Q: The target is a DUF3291 domain-containing protein: MPRLAQFNIIKLIDELDSPTIKEFKDFLAPVNLLAEDSPGFIWRLKDETGTDATAIETPYEDPLIFVNMSVWKDYASLADYTYQTVHSYFLKSRKKWASKMAGHTAVMWYIEEGHIPSLAEAKDKLDVLNSKGSGPEAFSMTDVYHVDGSKLKS

The starting binder is a nanobody, numbered sequentially along its chain: QVQLVESGGGLVQAGGSLRLSCAASGRTSSLPSMGWFRRAPGKEREFVATIHRRLDITFYTDSVKGRFTISRDHAKNTVSLQMNSLRPEDTAVYYCAASSRRGFFMLEEKYDYWGQGTRVTVSA

A model of the two together, with the target as the first chain:
Amino acid sequence: MPRLAQFNIIKLIDELDSPTIKEFKDFLAPVNLLAEDSPGFIWRLKDETGTDATAIETPYEDPLIFVNMSVWKDYASLADYTYQTVHSYFLKSRKKWASKMAGHTAVMWYIEEGHIPSLAEAKDKLDVLNSKGSGPEAFSMTDVYHVDGSKLKS
Amino acid sequence: QVQLVESGGGLVQAGGSLRLSCAASGRTSSLPSMGWFRRAPGKEREFVATIHRRLDITFYTDSVKGRFTISRDHAKNTVSLQMNSLRPEDTAVYYCAASSRRGFFMLEEKYDYWGQGTRVTVSA
Repeated sequence: MPRLAQFNIIKLIDELDSPTIKEFKDFLAPVNLLAEDSPGFIWRLKDETGTDATAIETPYEDPLIFVNMSVWKDYASLADYTYQTVHSYFLKSRKKWASKMAGHTAVMWYIEEGHIPSLAEAKDKLDVLNSKGSGPEAFSMTDVYHVDGSKLKS
Repeated sequence: QVQLVESGGGLVQAGGSLRLSCAASGRTSSLPSMGWFRRAPGKEREFVATIHRRLDITFYTDSVKGRFTISRDHAKNTVSLQMNSLRPEDTAVYYCAASSRRGFFMLEEKYDYWGQGTRVTVSA
């Protein structure tokens, strides 16, 4: 059964250790633990310490760009975690910590069960979304596709 | 079913403290999250704090962060809200709530069980 991968980036307005970013940094562990406890969760990107992904080398040159990635059973599971839990506060608060970026900052795509997506794969999918728009190969959170290629949500 | 009963409300001066308690009875083993909401005079009920049943993670609305602490006692089946540095704008009826749904919520429609509320008045 195919699984749903989700990748997102954020460009912080200041360094990770600055007072302005402290609330963002403090949210990472709680929201990551909540994801792991959520129905349909399969896997998330994390560094060797296991807490978050802030120490991972990314495919982006800008040191203020941070990445996150996770794998879920399906869109319904990801959406429940993303929009229906306290994670939604994190989304609404993003403006406090993030610079505006051109293009999409989040992408979803389907993977084979047991596959662990790489950051290179994820960046390629975000690039597809930015160049072609949402489609069966790569899609945004607002323009979602079924595994069979049909639209789930537009 | 689950029944929730709040206690510990009252009148307190600004800058003071109160501790609210919520006793849960019934089928409480199926309650992933418990929390507190409040309704100020003339306002809609708003989220205050929640605690995840198993993960010991907590979440607070911005206006109470750093002043309020939610905690639980598994042995007594209670959830408490320690309210410090109280302000007149904290005056409200405080409600204990519990969800039977998996997840960790701040939206009141996700909570299935509600107490009758306990009144907190903070005088200037």

A: Every structure here, and every gain, loss or lack of change in binding, is computed rather than measured.

Q: The starting binder has no reliable pose, so the contacts of its CDR3 residue F105 are unknown. Tell me plainly whether F105->Y helps or harms binding.

A: It helps, by prediction, and this mutant becomes the incumbent. Y105 lies against target Q84 and T85 and hydrogen-bonds to target D80. The added hydroxyl may help settle the loop.

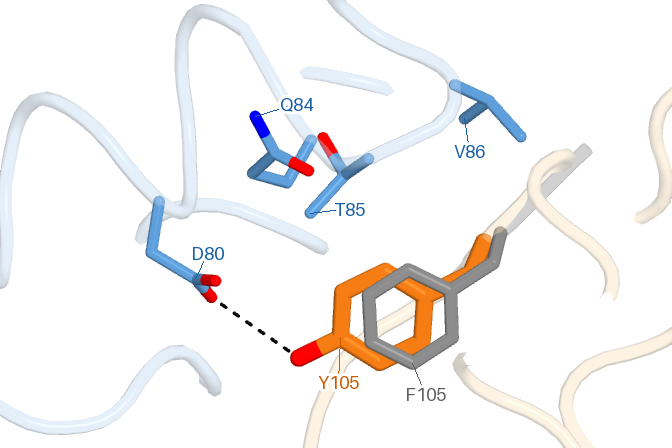
Binder F105->Y, with the old side chain gray, the new one orange, and target D80, Q84, T85 and V86 blue. Throughout, dashed lines are the polar contacts of just the one model drawn; the text counts only contacts that most of the models share.

Q: Next door, F104 touches target L34 and V86, with a backbone-to-backbone hydrogen bond to V86. If F104->L were made, would binding suffer?

A: No, predicted binding improves greatly, and the swap is kept. L104 makes the same contacts, so they alone don't explain the gain. Perhaps leucine fits this hydrophobic patch more comfortably than a bulky ring.

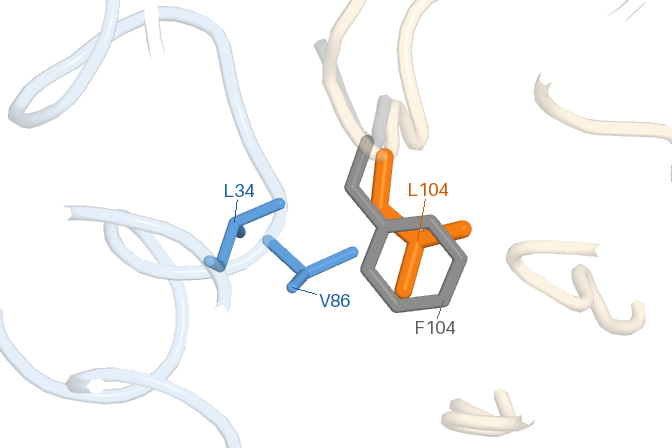
Binder F104->L beside target L34 and V86.

Q: In CDR3, K110 forms a salt bridge with target D80 and rests on target Q84. After K110->N, how well does the nanobody bind?

A: About as well as before, computationally, so the incumbent stays. N110 only grazes Q84, but binder R101 now pairs with D80, which may make up for the lost bridge.

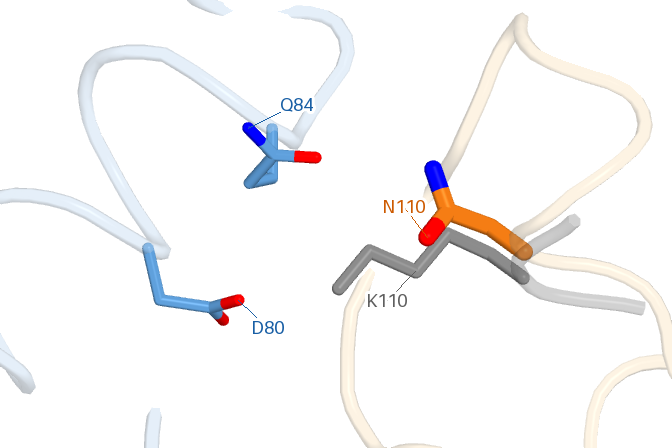
Binder K110->N near target D80 and Q84.

Q: F59 in CDR2 touches target F27, V86 and Y89, while binder L104 meets target L34 and V86. Suppose F59->V and L104->F were introduced. What would happen?

A: Predicted binding weakens sharply, and no dependable pose remains. The pair undoes the helpful leucine swap, and valine is probably too short to replace the ring at 59, but their shares can't be separated.

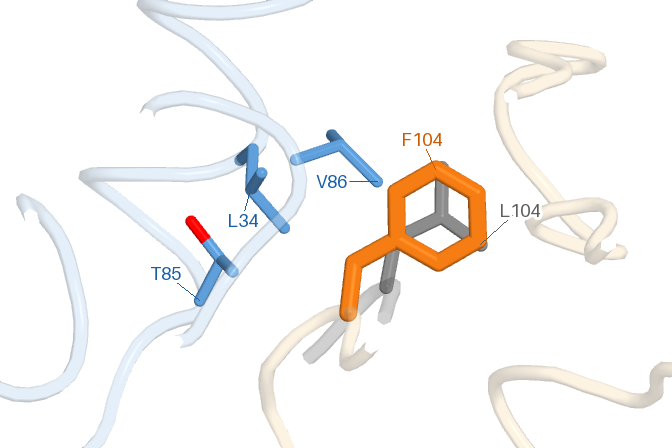
Binder L104->F with target L34, T85 and V86.

Q: R54 in CDR2 forms a salt bridge with target D37, as binder K110 does with target D80. Do R54->K and K110->P together help or harm?

A: They harm predicted binding. K54 keeps its bridge, but P110 makes no lasting contact, and binder D62 loses its hydrogen bond to target Y89. Proline may distort the loop, though this mutant doesn't isolate it.

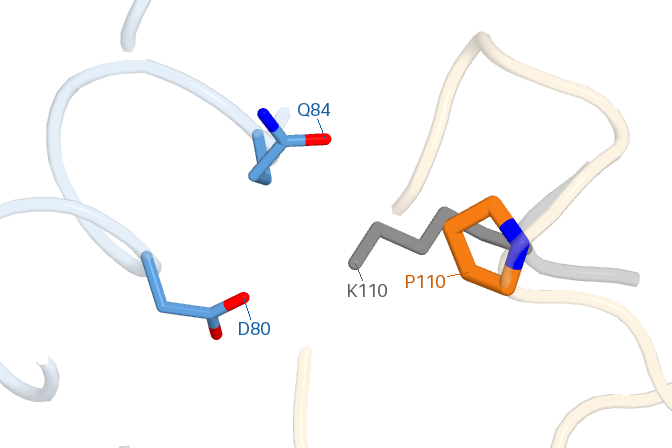
Binder K110->P near target D80 and Q84.

Q: G103 in CDR3 just brushes target L34, and binder Y105 rests on target Q84 and T85. With G103->V and Y105->H, would binding suffer?

A: Yes, it is predicted to suffer badly, with no trustworthy pose. Valine may crowd a turn that needs glycine, or the smaller, polar histidine may pack poorly.

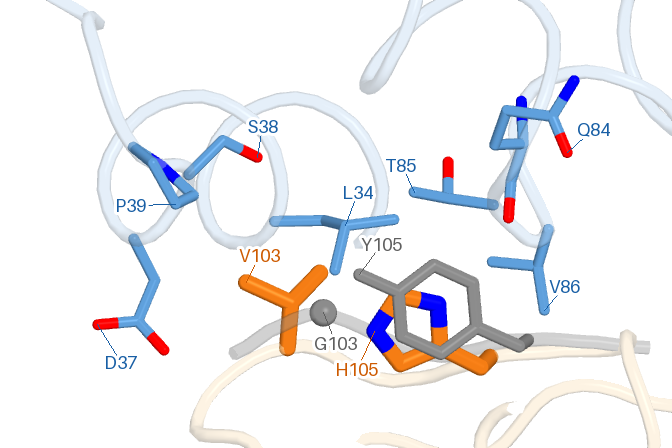
Binder G103->V and Y105->H amid target L34, D37, P39, Q84 and T85.

Q: Take R54->K by itself, replacing the arginine paired with target D37. How well does that mutant bind?

A: About as well as the incumbent, by prediction, so it isn't kept. K54 only skims D37, suggesting that a firm bridge is dispensable. This also points to proline, alone or in combination, as the trouble in the earlier pair.

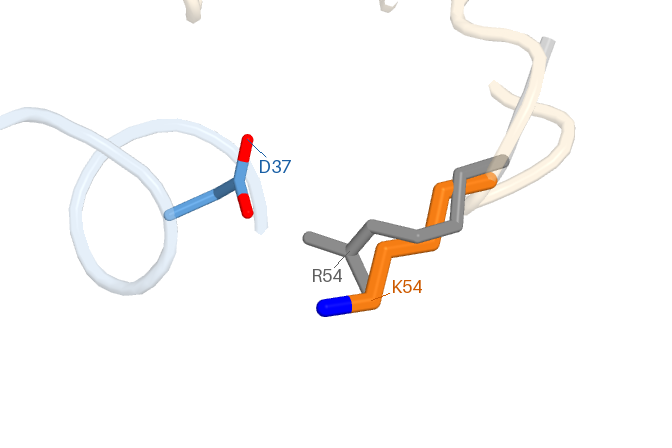
Binder R54->K beside target D37.

Q: P32 in CDR1 has no consistent target contact, and binder Y105 touches target Q84 and T85. Suppose P32->S and Y105->F were introduced. What then?

A: Modelled binding improves, and both swaps enter the incumbent. S32 has no regular partner either, and F105 keeps the same packing. Binder I57 gains contact with target L34, while binder K110 loses its bridge to target D80. The tyrosine's early hydrogen bond to D80 is already absent before these swaps, so its hydroxyl may now be expendable. Serine might relax CDR1, but neither swap can be credited alone.

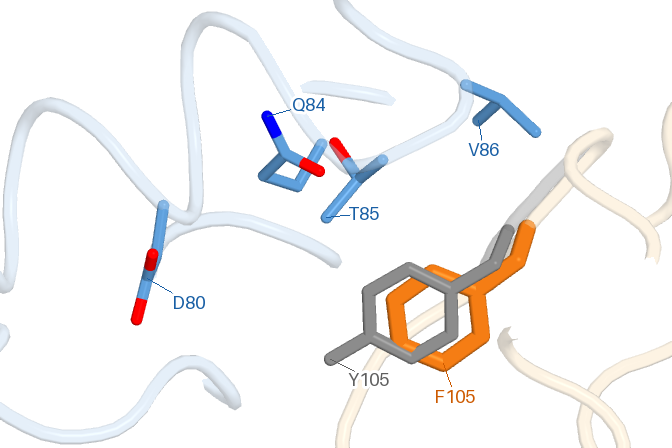
Binder Y105->F with target D80, Q84, T85 and V86.

Q: In CDR3, R102 leans on target P39, and G103 lightly touches target L34 and D37. Plainly, do R102->F and G103->K help or harm?

A: They do great harm to predicted binding, and the pose becomes uncertain. Both replacements of G103 so far accompany large losses, hinting that there is little room there, though each comes with another swap.

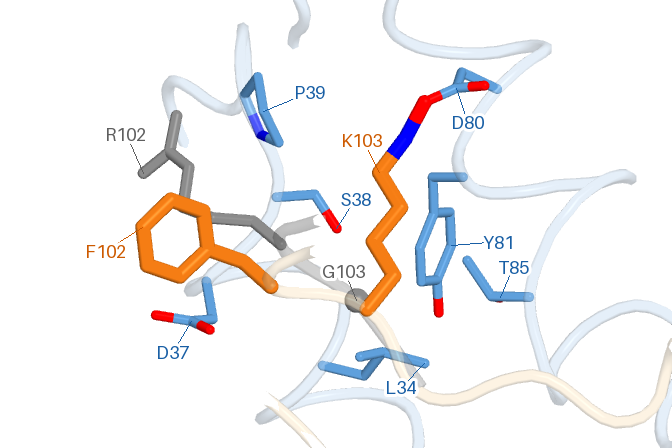
Binder R102->F and G103->K with target L34, D37, P39, D80 and Y81.

Q: The current incumbent's R54 still bridges to target D37. If R54->K were made in this background, would binding suffer?

A: No, it is expected to hold steady, and the incumbent stays. K54 has no persistent target contact, again suggesting that this bridge adds little.

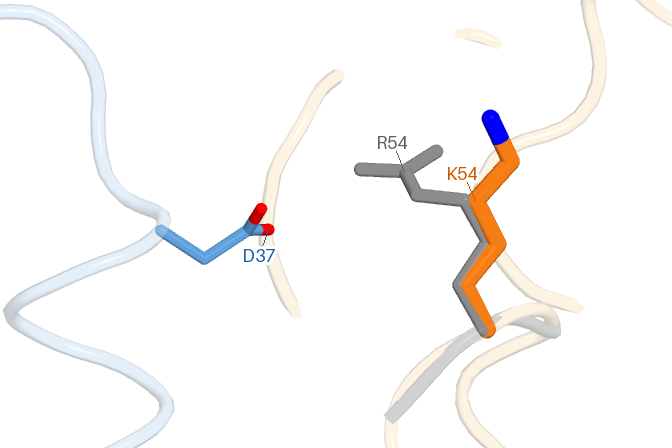
Binder R54->K and target D37.

Q: Its CDR2 neighbour R53 has no stable contact with the target. After R53->L plus R54->K, at the bridge to target D37, how well does the nanobody bind?

A: Better than before, by prediction, and this mutant takes over as incumbent. K54 bridges to D37, while L53 has no steady partner. Since R54->K alone is neutral, the gain probably comes from R53->L or the combination. The contacts don't show why, though less crowding of positive charge could steady the loop. Binder D62 also stops packing against target Y89.

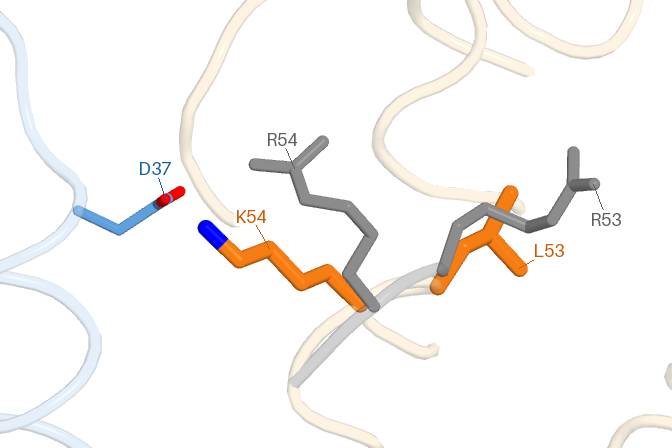
Binder R53->L and R54->K near target D37.

Q: I57 in CDR2 sits against target P30 and L33, and binder F105 against target Q84 and T85. What would happen with I57->Q and F105->L?

A: Computed binding falls steeply, with no convincing pose. Polar glutamine may suit that hydrophobic helix face poorly, but losing the ring at 105 could also account for the drop.

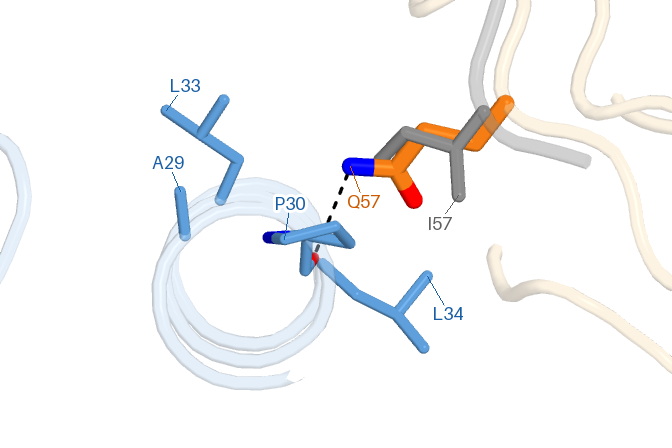
Binder I57->Q beside target A29, P30, L33 and L34.

Q: Then does F105->L alone, replacing the ring on target Q84 and T85, help or harm?

A: It harms predicted binding severely. L105 still reaches T85 but loses Q84. A broad aromatic ring, whether phenylalanine or tyrosine, seems to span the two as leucine cannot.

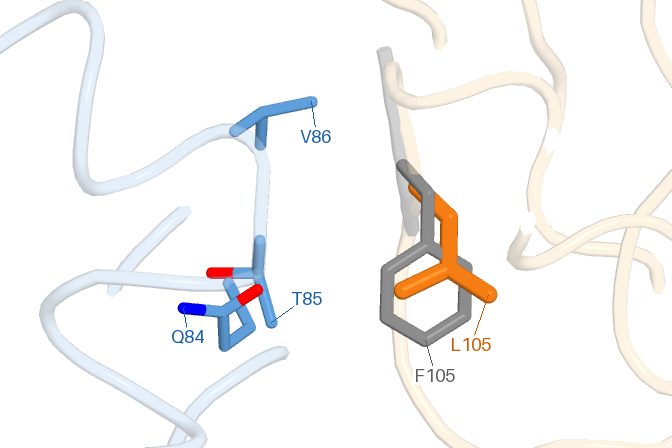
Binder F105->L with target Q84, T85 and V86.

Q: Binder R102 touches target P39, and binder L104 nestles against target L34 and V86. If R102->I and L104->G were made, would binding suffer?

A: Yes, the predicted loss is large, and the binder can't be placed reliably. Glycine removes a hydrophobic side chain and may loosen the backbone that bonds to V86. Isoleucine at 102 could contribute too.

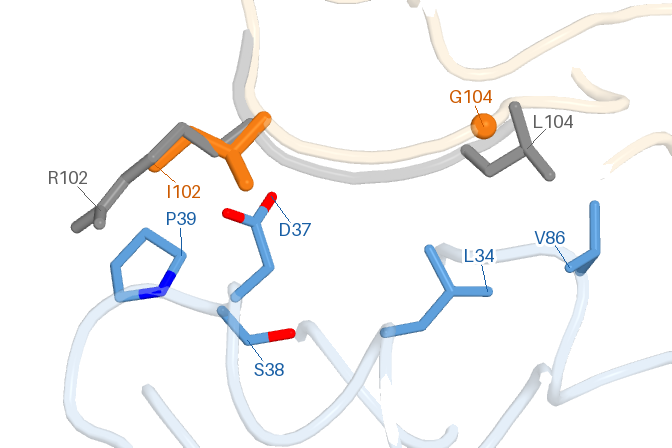
Binder R102->I and L104->G, laid onto the incumbent's pose, with target L34, D37, P39 and V86.

Q: Return to binder I57, on target P30 and L33, and binder F105, on target Q84 and T85. After I57->F and F105->L, how good is binding?

A: It is predicted to be much poorer, with no clear pose. F105->L is very costly by itself, so this shows only that a ring at 57 fails to rescue it.

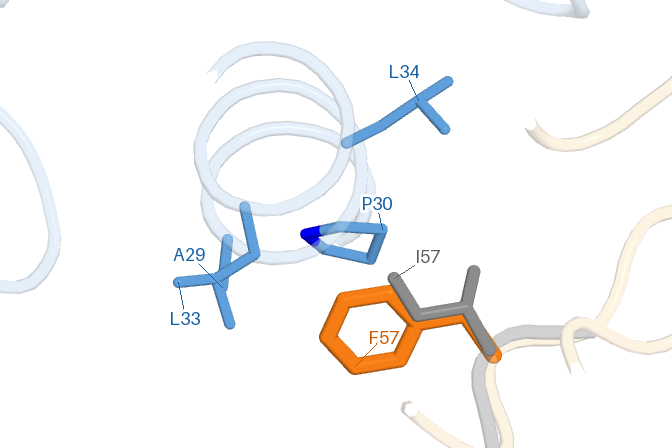
Binder I57->F beside target A29, P30, L33 and L34.

Q: Binder F59 meets target F27, V86 and Y89, and binder R102 meets target P39. Suppose F59->Y and R102->V were introduced. What would happen?

A: Modelled binding weakens greatly. Y59 keeps the same partners, and V102 touches target D37 as well as P39. Elsewhere, binder I57 loses target L33, and binder D62 loses both its hydrogen bond to target Y89 and its closeness to like-charged target E23. The hydroxyl or the branched valine may shift the interface, but which is unclear.

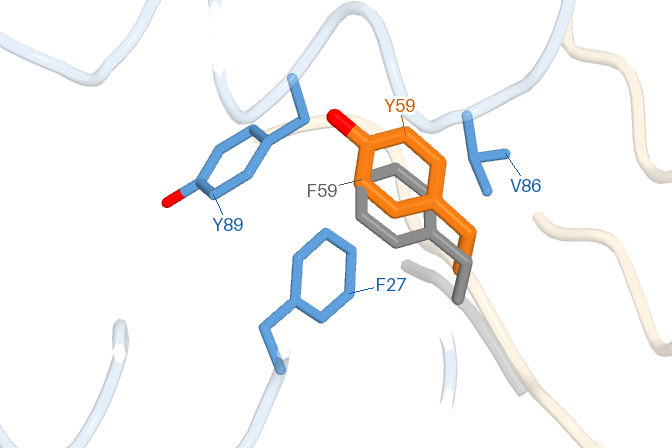
Binder F59->Y among target F27, V86 and Y89.

Q: M106 in CDR3 lies against target V86 and Y89. Tell me plainly whether M106->D helps or harms.

A: It harms predicted binding heavily. D106 touches target T85 and hydrogen-bonds to it, including through backbone, but gives up V86 and Y89. Those polar bonds apparently can't repay the lost packing and the cost of a charge beside a hydrophobic patch.

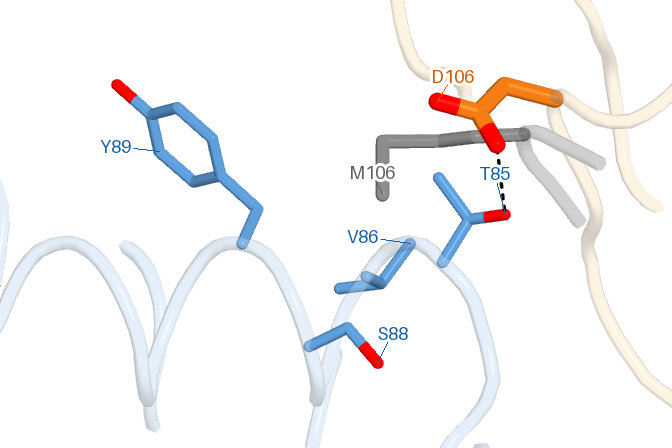
Binder M106->D with target T85, V86, S88 and Y89.

Q: Which design comes out best overall?

A: The incumbent carrying P32->S, R53->L, R54->K and F104->L, with position 105 back at phenylalanine. It is predicted to bind far better than the start, with a confidently modelled interface. Its sequence is: QVQLVESGGGLVQAGGSLRLSCAASGRTSSLSSMGWFRRAPGKEREFVATIHLKLDITFYTDSVKGRFTISRDHAKNTVSLQMNSLRPEDTAVYYCAASSRRGLFMLEEKYDYWGQGTRVTVSA

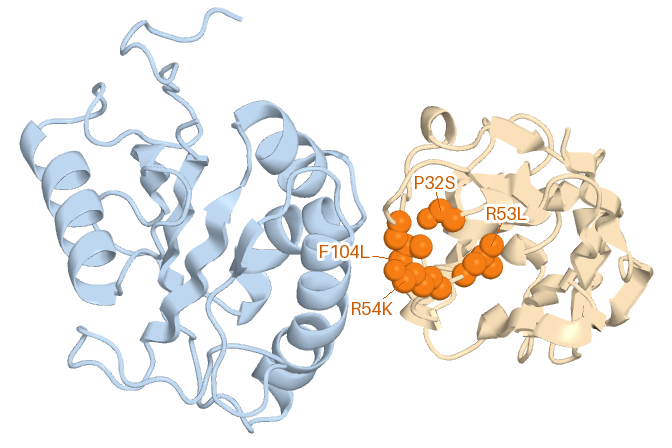
The final complex, with the target pale blue, the binder pale orange, and side chains that differ from the start as orange spheres.

Q: What does this target want from a binder?

A: The predictions favor hydrophobic coverage of target L34, V86 and Y89 and the neighbouring Q84 and T85. Single swaps give the clearest guidance, in CDR3: leucine over phenylalanine at 104, a phenylalanine or tyrosine ring at 105, and nonpolar methionine over aspartate at 106.

In CDR2, F59 extends that packing to target F27, while binder L55 and I57 cover the helix around target L33. Support for keeping binder I57, F59, R102 and G103 is less direct, because they change only in paired swaps.

Around this core, binder H52 and K54 engage target D37, framework K65 pairs with target E23, and framework D62 and K65 hydrogen-bond to target Y89. The salt bridges from binder positions 54 and 110 appear individually expendable. The predictions argue against leucine at 105 or a negative charge at 106 and, less certainly, against stripping the side chain from 104, enlarging 103 or placing proline at 110.